The target was XoxI, from Nocardiaceae.

Target sequence: MSVKMTINESKRYSVSAEQIWKLCGAPGEIENWLPAVEKSWMEGDVRYAELAGGAGQARERVTEHDDAGHYYVYDYLDGPLVLKSFSSRFAVVPTADGGSEILWTAEFAADDESEGTELAGAVTGMYQGGLENIADVLGSVQS

Starting nanobody, numbered sequentially along the chain: EVQLVESGGGVVQPGGSLRLSCVASRIGYRLPNMAWYRQTPGNQRDWLATILKKDLTLYADSVKGRFTVSRDNAKNTVYLQMNSLRPEDTALYYCRDIKNGYWGQGTLVTVSS

Modelled complex:
């Protein structure tokens, strides 16, 4: 019996949601800000991502992409991690102070809780690294 | 070892223009992800503009429409074109290699009334 794993990562930024979306809103350009990805591109609705350090290639199908709503949704097709029934949503929302917040959520199935926790940890680390690196791209490196 | 070197600073009247340049000292050192900052005495460095692979550009609201970041890959040089300069633009201007965290030494821009 499989278990359902969830990932909920977020980070706030002092720049507008529009500015974040200019950096992040093209799924095939994720190499610009996600350290885990060395090279990325689109073939149709499928994102290809060559992972850093020779870790392999992931393929993901973009199932929703809404530039006005500042979000896209994608499914994992295959790659170095064995992620079953994986779906993820990347969204940017404005905050009241004129800044923004990225909400990066995912869910997937695992064979058991131990494997699920390990896989979720890997995905969480990749997401956290990307969210932190966006601050460097947009000039927020120190408090 | 890589050094980033800014140049093109100077004294200019309000409303004037300057173009800053940023180069790496090592031949062949690529500058795919670069940012411009400025700093006034007693303050933290302020982010101004970023240029990424495929020339995606991003700007701080305070300079949008007046400053333009660009790159010449053949010369391995990143530029900051600054137009409609104001006295509050007076600062030390730095380029930064975002990926490796290197900073240049800075070039001084003075906008005197």
């Amino acid at each position: 019996m499989s278990v359902k794993m969830t990932i909920n990562e977020s980070k706030r930024y002092s720049v507008s949601a529009e500015q974040i979306w200019k950096l992040c809103g093209a799924p095939g350009e994720i190499e610009n800000w996600l350290p885990a990805v060395e090279k990325s591109w689109m073939e149709g609705d499928v994102r290809y991502a060559e992972l850093a350090g020779g870790a392999g290639q992931a393929r993901e199908r973009v199932t929703e992409h809404d530039d006005a709503g500042h979000y896209y949704v994608y499914d994992y097709l295959d790659g170095p991690l064995v992620l079953k029934s994986f779906s993820s949503r990347f969204a940017v929302v404005p905050t009241a102070d004129g800044g923004s917040e990225i909400l990066w959520t995912a869910e997937f199935a695992a064979d058991d809780e131990s494997e699920g926790t390990e896989l979720a940890g890997a995905v969480t680390g990749m997401y956290q690294g990307g969210l932190e690196n966006i601050a460097d791209v947009l000039g927020s490196v120190q408090s | 070892e890589v050094q980033l070197v800014e140049s093109g600073g100077g004294v200019v009247q309000p409303g004037g223009s300057l173009r800053l340049s940023c180069v790496a000292s090592r031949i062949g050192y690529r500058l795919p992800n670069m940012a411009w900052y400025r700093q006034t005495p007693g303050n933290q460095r302020d982010w101004l503009a970023t240029i990424l692979k495929k020339d995606l550009t991003l700007y701080a609201d305070s300079v949008k429409g007046r400053f333009t970041v660009s790159r010449d890959n053949a010369k391995n040089t990143v530029y900051l074109q600054m137009n409609s300069l104001r006295p509050e633009d007076t600062a030390l201007y730095y380029c930064r290699d975002i990926k490796n965290g290197y900073w240049g030494q800075g070039t001084l821009v003075t906008v005197s009334s």

All structures and binding effects here were computed rather than measured, so treat them as plausible estimates.

## Mutant 1: positions 54 and 59

Swapping K54→I and Y59→F in CDR2 sharply reduced predicted binding relative to the starting design. K54 had formed a salt bridge with target E29, which isoleucine cannot do. Y59 had hydrogen-bonded to target Q19 through its backbone, which phenylalanine could in principle preserve. The mutant could not be placed reliably on the target, and neither swap could be singled out.

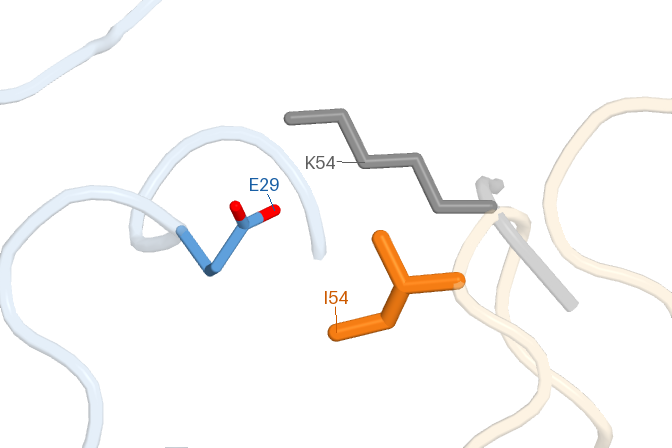
K54→I beside target E29, with the old side chain in gray, the new one in orange and target residues in blue. In every panel, a dashed line is a polar contact in that particular model; the text goes by what most predictions agree on, which may be fewer bonds.

## Mutant 2: position 58

L58→Q, also in CDR2, reduced predicted binding. The leucine had rested against target K22, L23 and L138, a largely nonpolar patch on the helices. No dependable binding mode emerged with glutamine, whose polar amide was probably a poor match for that surface.

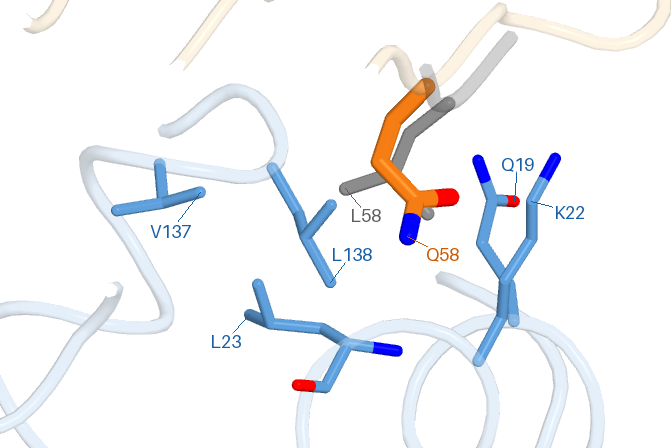
L58→Q with target Q19, K22, L23, V137 and L138.

## Mutant 3: position 56

With L56→K in CDR2, predicted binding was essentially unchanged. Leucine had lain against target K22 and L23, whereas lysine hydrogen-bonded to the K22 backbone and paired with target E29. Meanwhile, binder K54 lost its hold on E29 and binder T57 lost its backbone hydrogen bond to K22, so gains and losses may have cancelled. The swap was not kept.

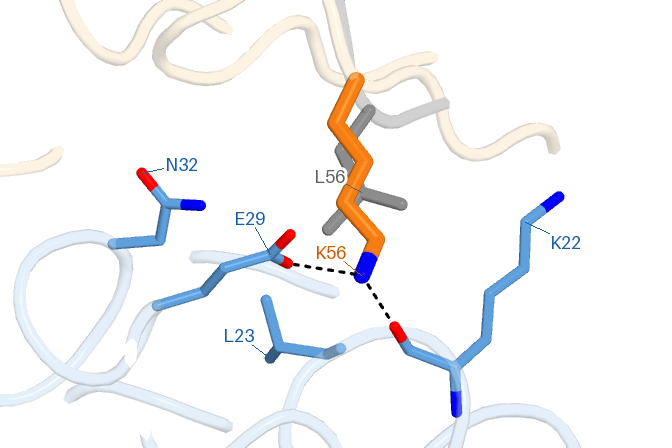
L56→K with target K22, L23, E29 and N32.

## Mutant 4: positions 53 and 98

Predicted binding fell steeply when K53→Q in CDR2 was combined with I98→A in CDR3. K53 had made a salt bridge with target E31, and I98 had sat against target D136 and V137. Losing the charge, the nonpolar bulk or both could have been responsible, but the modelled complex was too uncertain to tell.

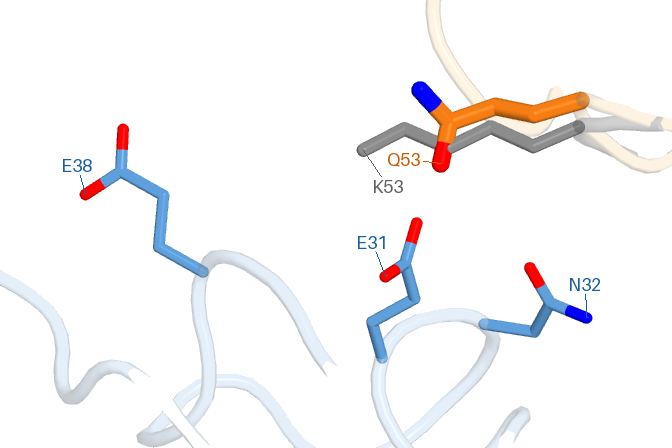
K53→Q near target E31, N32 and E38.

## Mutant 5: positions 54 and 58

The CDR2 swaps K54→P and L58→P greatly reduced predicted binding and left no trustworthy model of the complex. They removed the lysine paired with target E29 and the leucine covering target K22, L23 and L138. Proline also restricts the backbone and lacks an amide hydrogen, so it may have disturbed the neighboring backbone hydrogen bonds from binder T57 and Y59.

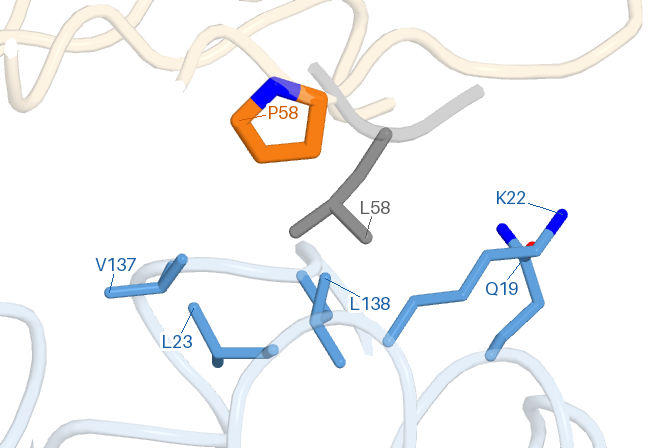
L58→P with target Q19, K22, L23, V137 and L138.

## Mutant 6: positions 50 and 96

T50→M in CDR2 with R96→W in CDR3 caused a large reduction in predicted binding. T50 had nestled against target V137 and hydrogen-bonded to its backbone, while R96 had only grazed target D136. Methionine has no hydroxyl for that bond, and either bulky newcomer might have crowded the interface, though the mutant's placement was too unsure to check.

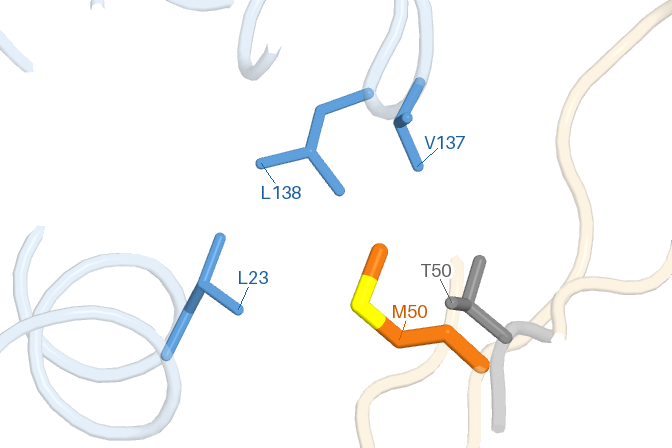
T50→M near target L23, V137 and L138.

## Mutant 7: positions 53 and 56

Predicted binding was reduced by K53→R plus L56→P in CDR2. Arginine retained the charge that K53 had offered target E31, though with a different reach, while proline replaced a leucine touching target K22 and L23. A distorted loop was one possibility, but there was no reliable complex to inspect. The starting nanobody remained the best design so far.

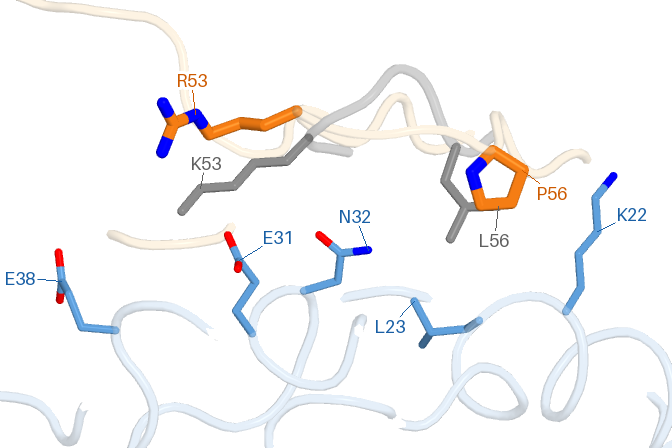
K53→R and L56→P with target K22, L23, E31, N32 and E38.

## Mutant 8: position 58

L58→F improved predicted binding and became the best design so far. Phenylalanine met the same target residues as leucine had, K22, L23 and L138, and its broad ring probably covered that patch more fully. The gain came even though binder K54 no longer lay closely against target E29, nor binder L56 against target L23.

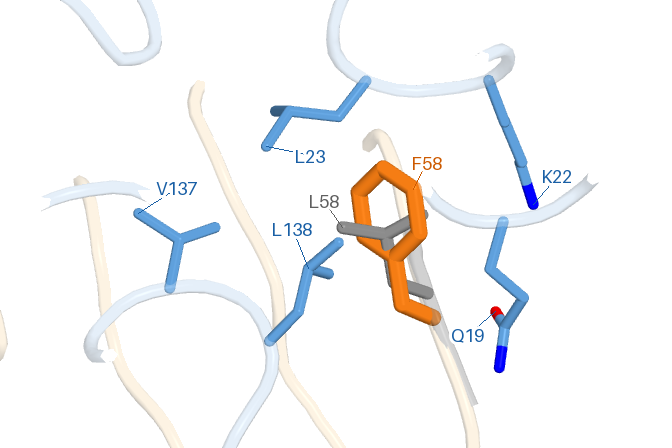
L58→F with target Q19, K22, L23, V137 and L138.

## Mutant 9: positions 32 and 99

Adding P32→E in CDR1 and K99→G in CDR3 improved predicted binding further, and both were carried forward with F58. Neither position touched the target consistently, before or after, so direct contacts did not explain the gain. Elsewhere, binder K54 gained a salt bridge with target E31, and binder L52 settled against target N32 while leaving V137. Removing a proline and introducing a glycine may have let the loops sit differently.

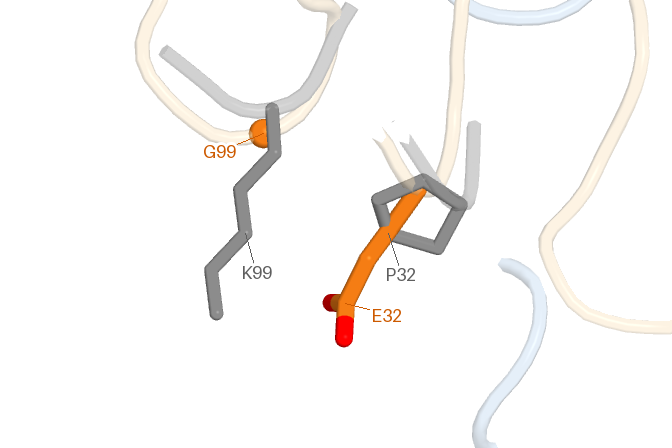
P32→E and K99→G on the binder, with no target residue near enough to be drawn.

## Mutant 10: position 98

The single swap I98→K strongly reduced predicted binding. Isoleucine had fitted against target D136 and V137, and with lysine the nanobody found no convincing position. A nearby aspartate might seem to invite a positive charge, but the site appeared to prefer a compact nonpolar side chain.

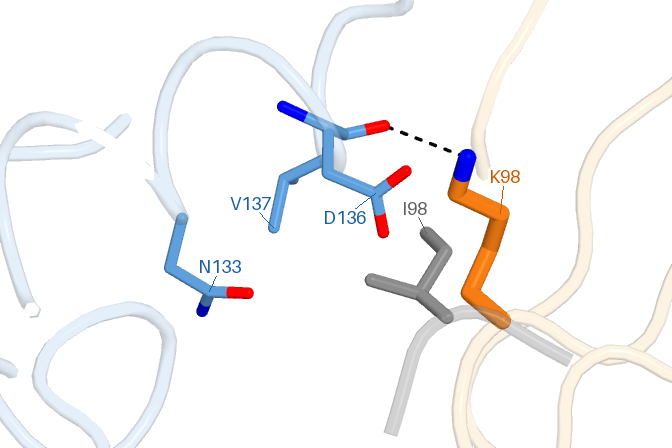
I98→K near target N133, D136 and V137.

## Mutant 11: positions 56 and 98

Combining L56→F with I98→R left predicted binding much reduced. R98 kept the isoleucine's contacts with target D136 and V137 and even added a salt bridge to D136, while F56 lay against target E29 instead of K22. Binder L52 regained target V137, but binder T50 stopped packing there and binder K54 lost its bridge to target E31. The new ion pair apparently could not offset the other changes, although blame could not be divided between the swaps.

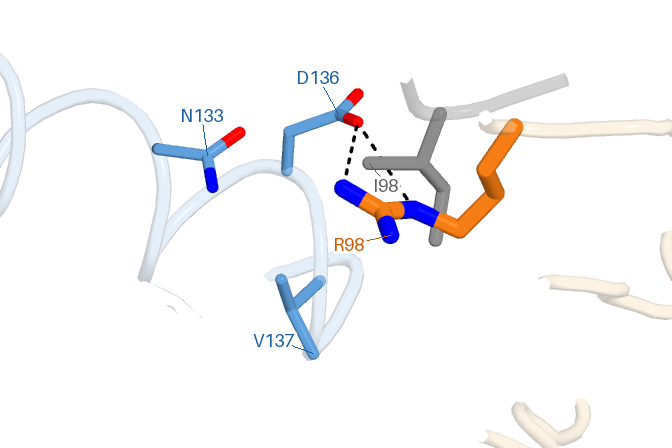
I98→R near target N133, D136 and V137.

## Mutant 12: position 58

The reversal F58→L reduced predicted binding, so phenylalanine stayed. Leucine still reached target K22, L23 and L138, and binder K54 and L56 picked up close contacts with target E31 and L23, respectively. Those additions did not compensate, which supported the idea that the larger ring filled this patch better, with or without the swaps at 32 and 99.

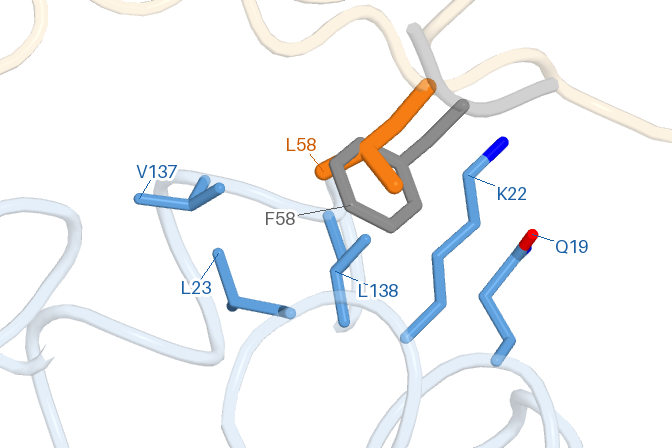
F58→L with target Q19, K22, L23, V137 and L138.

## Mutant 13: positions 54 and 59

After K54→Y and Y59→L, predicted binding was about the same, and neither swap was kept. Y54 gave up the lysine's salt bridges to target E29 and E31 and merely brushed E31. L59 preserved the hydrogen bond to target Q19, as a backbone contact can, and binder L52 regained target V137. The charge at 54 therefore seemed dispensable in this setting, a reason not to blame mutant 1 simply on a lost salt bridge.

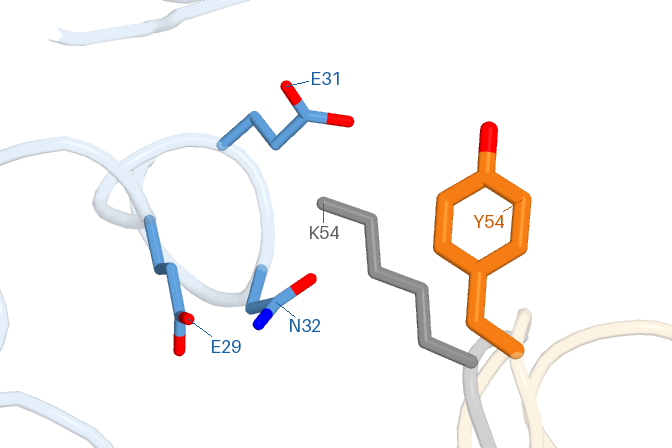
K54→Y near target E29, E31 and N32.

## Mutant 14: positions 58 and 101

F58→N in CDR2 together with G101→N in CDR3 reduced predicted binding severely, and the complex could not be modelled with confidence. G101 had made no lasting contact with the target, whereas F58 had covered target K22, L23 and L138. A small polar residue probably suited that patch poorly, as in mutant 2, though losing the flexible glycine may also have mattered.

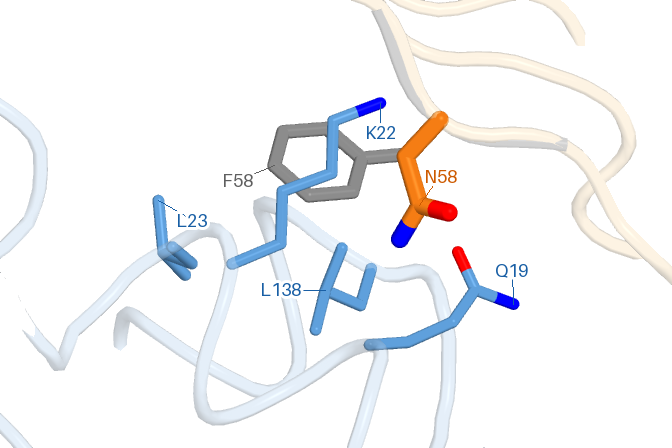
F58→N laid onto the earlier design's pose, with target Q19, K22, L23 and L138.

## Mutant 15: positions 57 and 98

Predicted binding dropped with T57→S in CDR2 and I98→Y in CDR3. Serine maintained the backbone hydrogen bond to target K22. Tyrosine still touched target V137 but no longer D136, and binder R96 lost the salt bridge it had by then formed with that aspartate. Framework W47 gained a contact with target V15. The losses around D136 suggested an awkward fit for the ring, but the serine could not be ruled out.

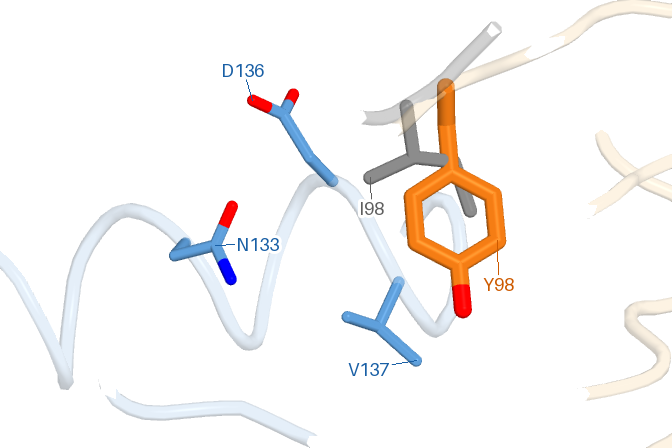
I98→Y near target N133, D136 and V137.

## Mutant 16: positions 55 and 56

The adjacent CDR2 swaps D55→G and L56→K improved predicted binding, and both joined the best design so far. Position 55 made no persistent target contact in either form. K56 retained the leucine's contact with target K22, hydrogen-bonded to its backbone and took over the salt bridge to target E29 from binder K54. Binder N33 also gained a hydrogen bond to the backbone of target N32.

L56→K alone had been neutral in mutant 3, but this time binder T57 kept its hydrogen bond. Glycine may have helped by loosening the loop or removing a negative charge, though the swaps retained in between could also have made the difference.

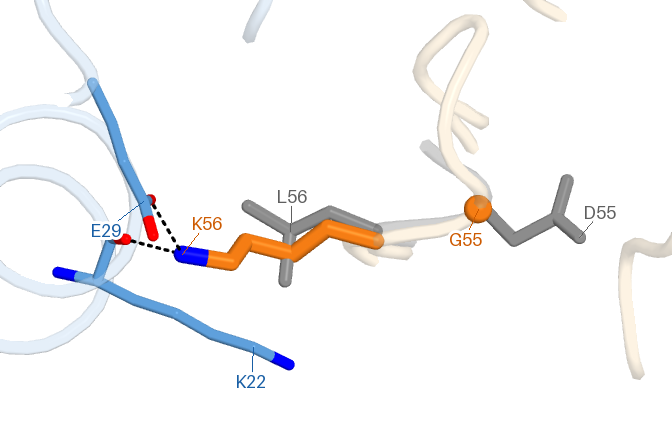
L56→K and D55→G with target K22 and E29.

## Mutant 17: position 33

N33→D in CDR1 made no appreciable difference to predicted binding and was not retained. Aspartate lost the asparagine's hydrogen bond to the backbone of target N32 and only skimmed that residue, while binder W47 gained a contact with target V15. Either the hydrogen bond contributed little or the new contact offset its loss.

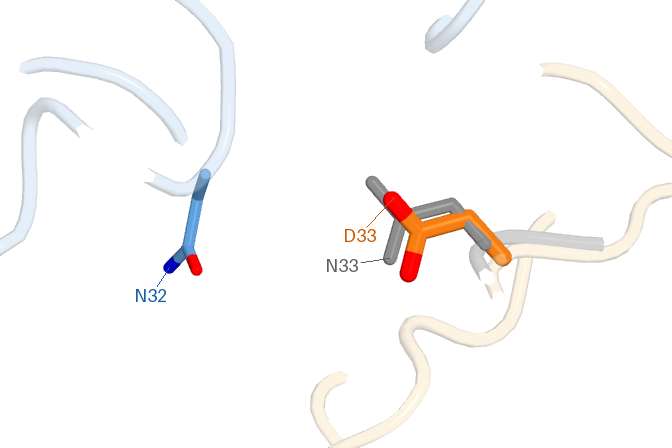
N33→D beside target N32.

## The final design and what the predictions favor

Mutant 16 was the best overall. It carried P32→E, D55→G, L56→K, L58→F and K99→G, had a confidently modelled interface, and showed greatly improved predicted binding over the start.

Final sequence: EVQLVESGGGVVQPGGSLRLSCVASRIGYRLENMAWYRQTPGNQRDWLATILKKGKTFYADSVKGRFTVSRDNAKNTVYLQMNSLRPEDTALYYCRDIGNGYWGQGTLVTVSS

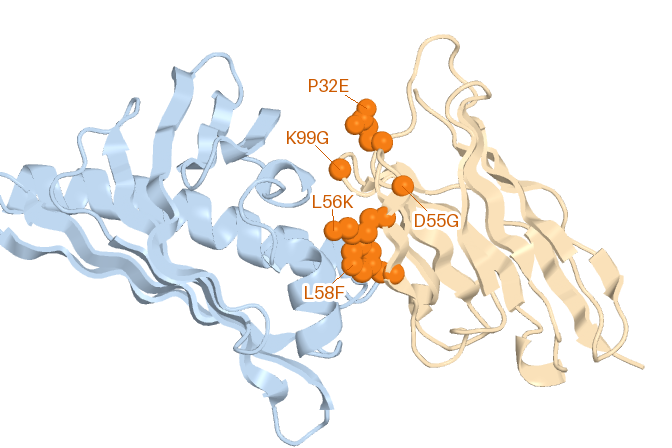
The whole final complex, with the target in pale blue, the binder in pale orange and side chains that differ from the start as orange spheres.

The predictions favor a binder that engages XoxI mainly through CDR2, with support from CDR3. The clearest preference is at binder position 58, where phenylalanine on target K22, L23 and L138 beat leucine, and leucine beat glutamine. At 98, they favor compact, nonpolar isoleucine against target D136 and V137, with binder R96 supplying the charge for D136. Nearby, binder T50 hydrogen-bonded to the backbone of target V137 and framework W47 covered target L138 and G139, though neither was tested alone.

Toward target E29 and E31, the favored arrangement has lysines at binder 56 and 54 with glycine between them, although the charge at 54 looked replaceable. Binder 57 and 59 reached target K22 and Q19 through their backbones, so loop shape may matter more there than side-chain identity. Binder E32 and G99 are favored as a pair despite lacking steady contacts.

The predictions argue against polar residues at 58 and lysine at 98. Less directly, since these came in double swaps, they also argue against alanine, arginine or tyrosine at 98, prolines in CDR2 and added bulk at 50 and 96.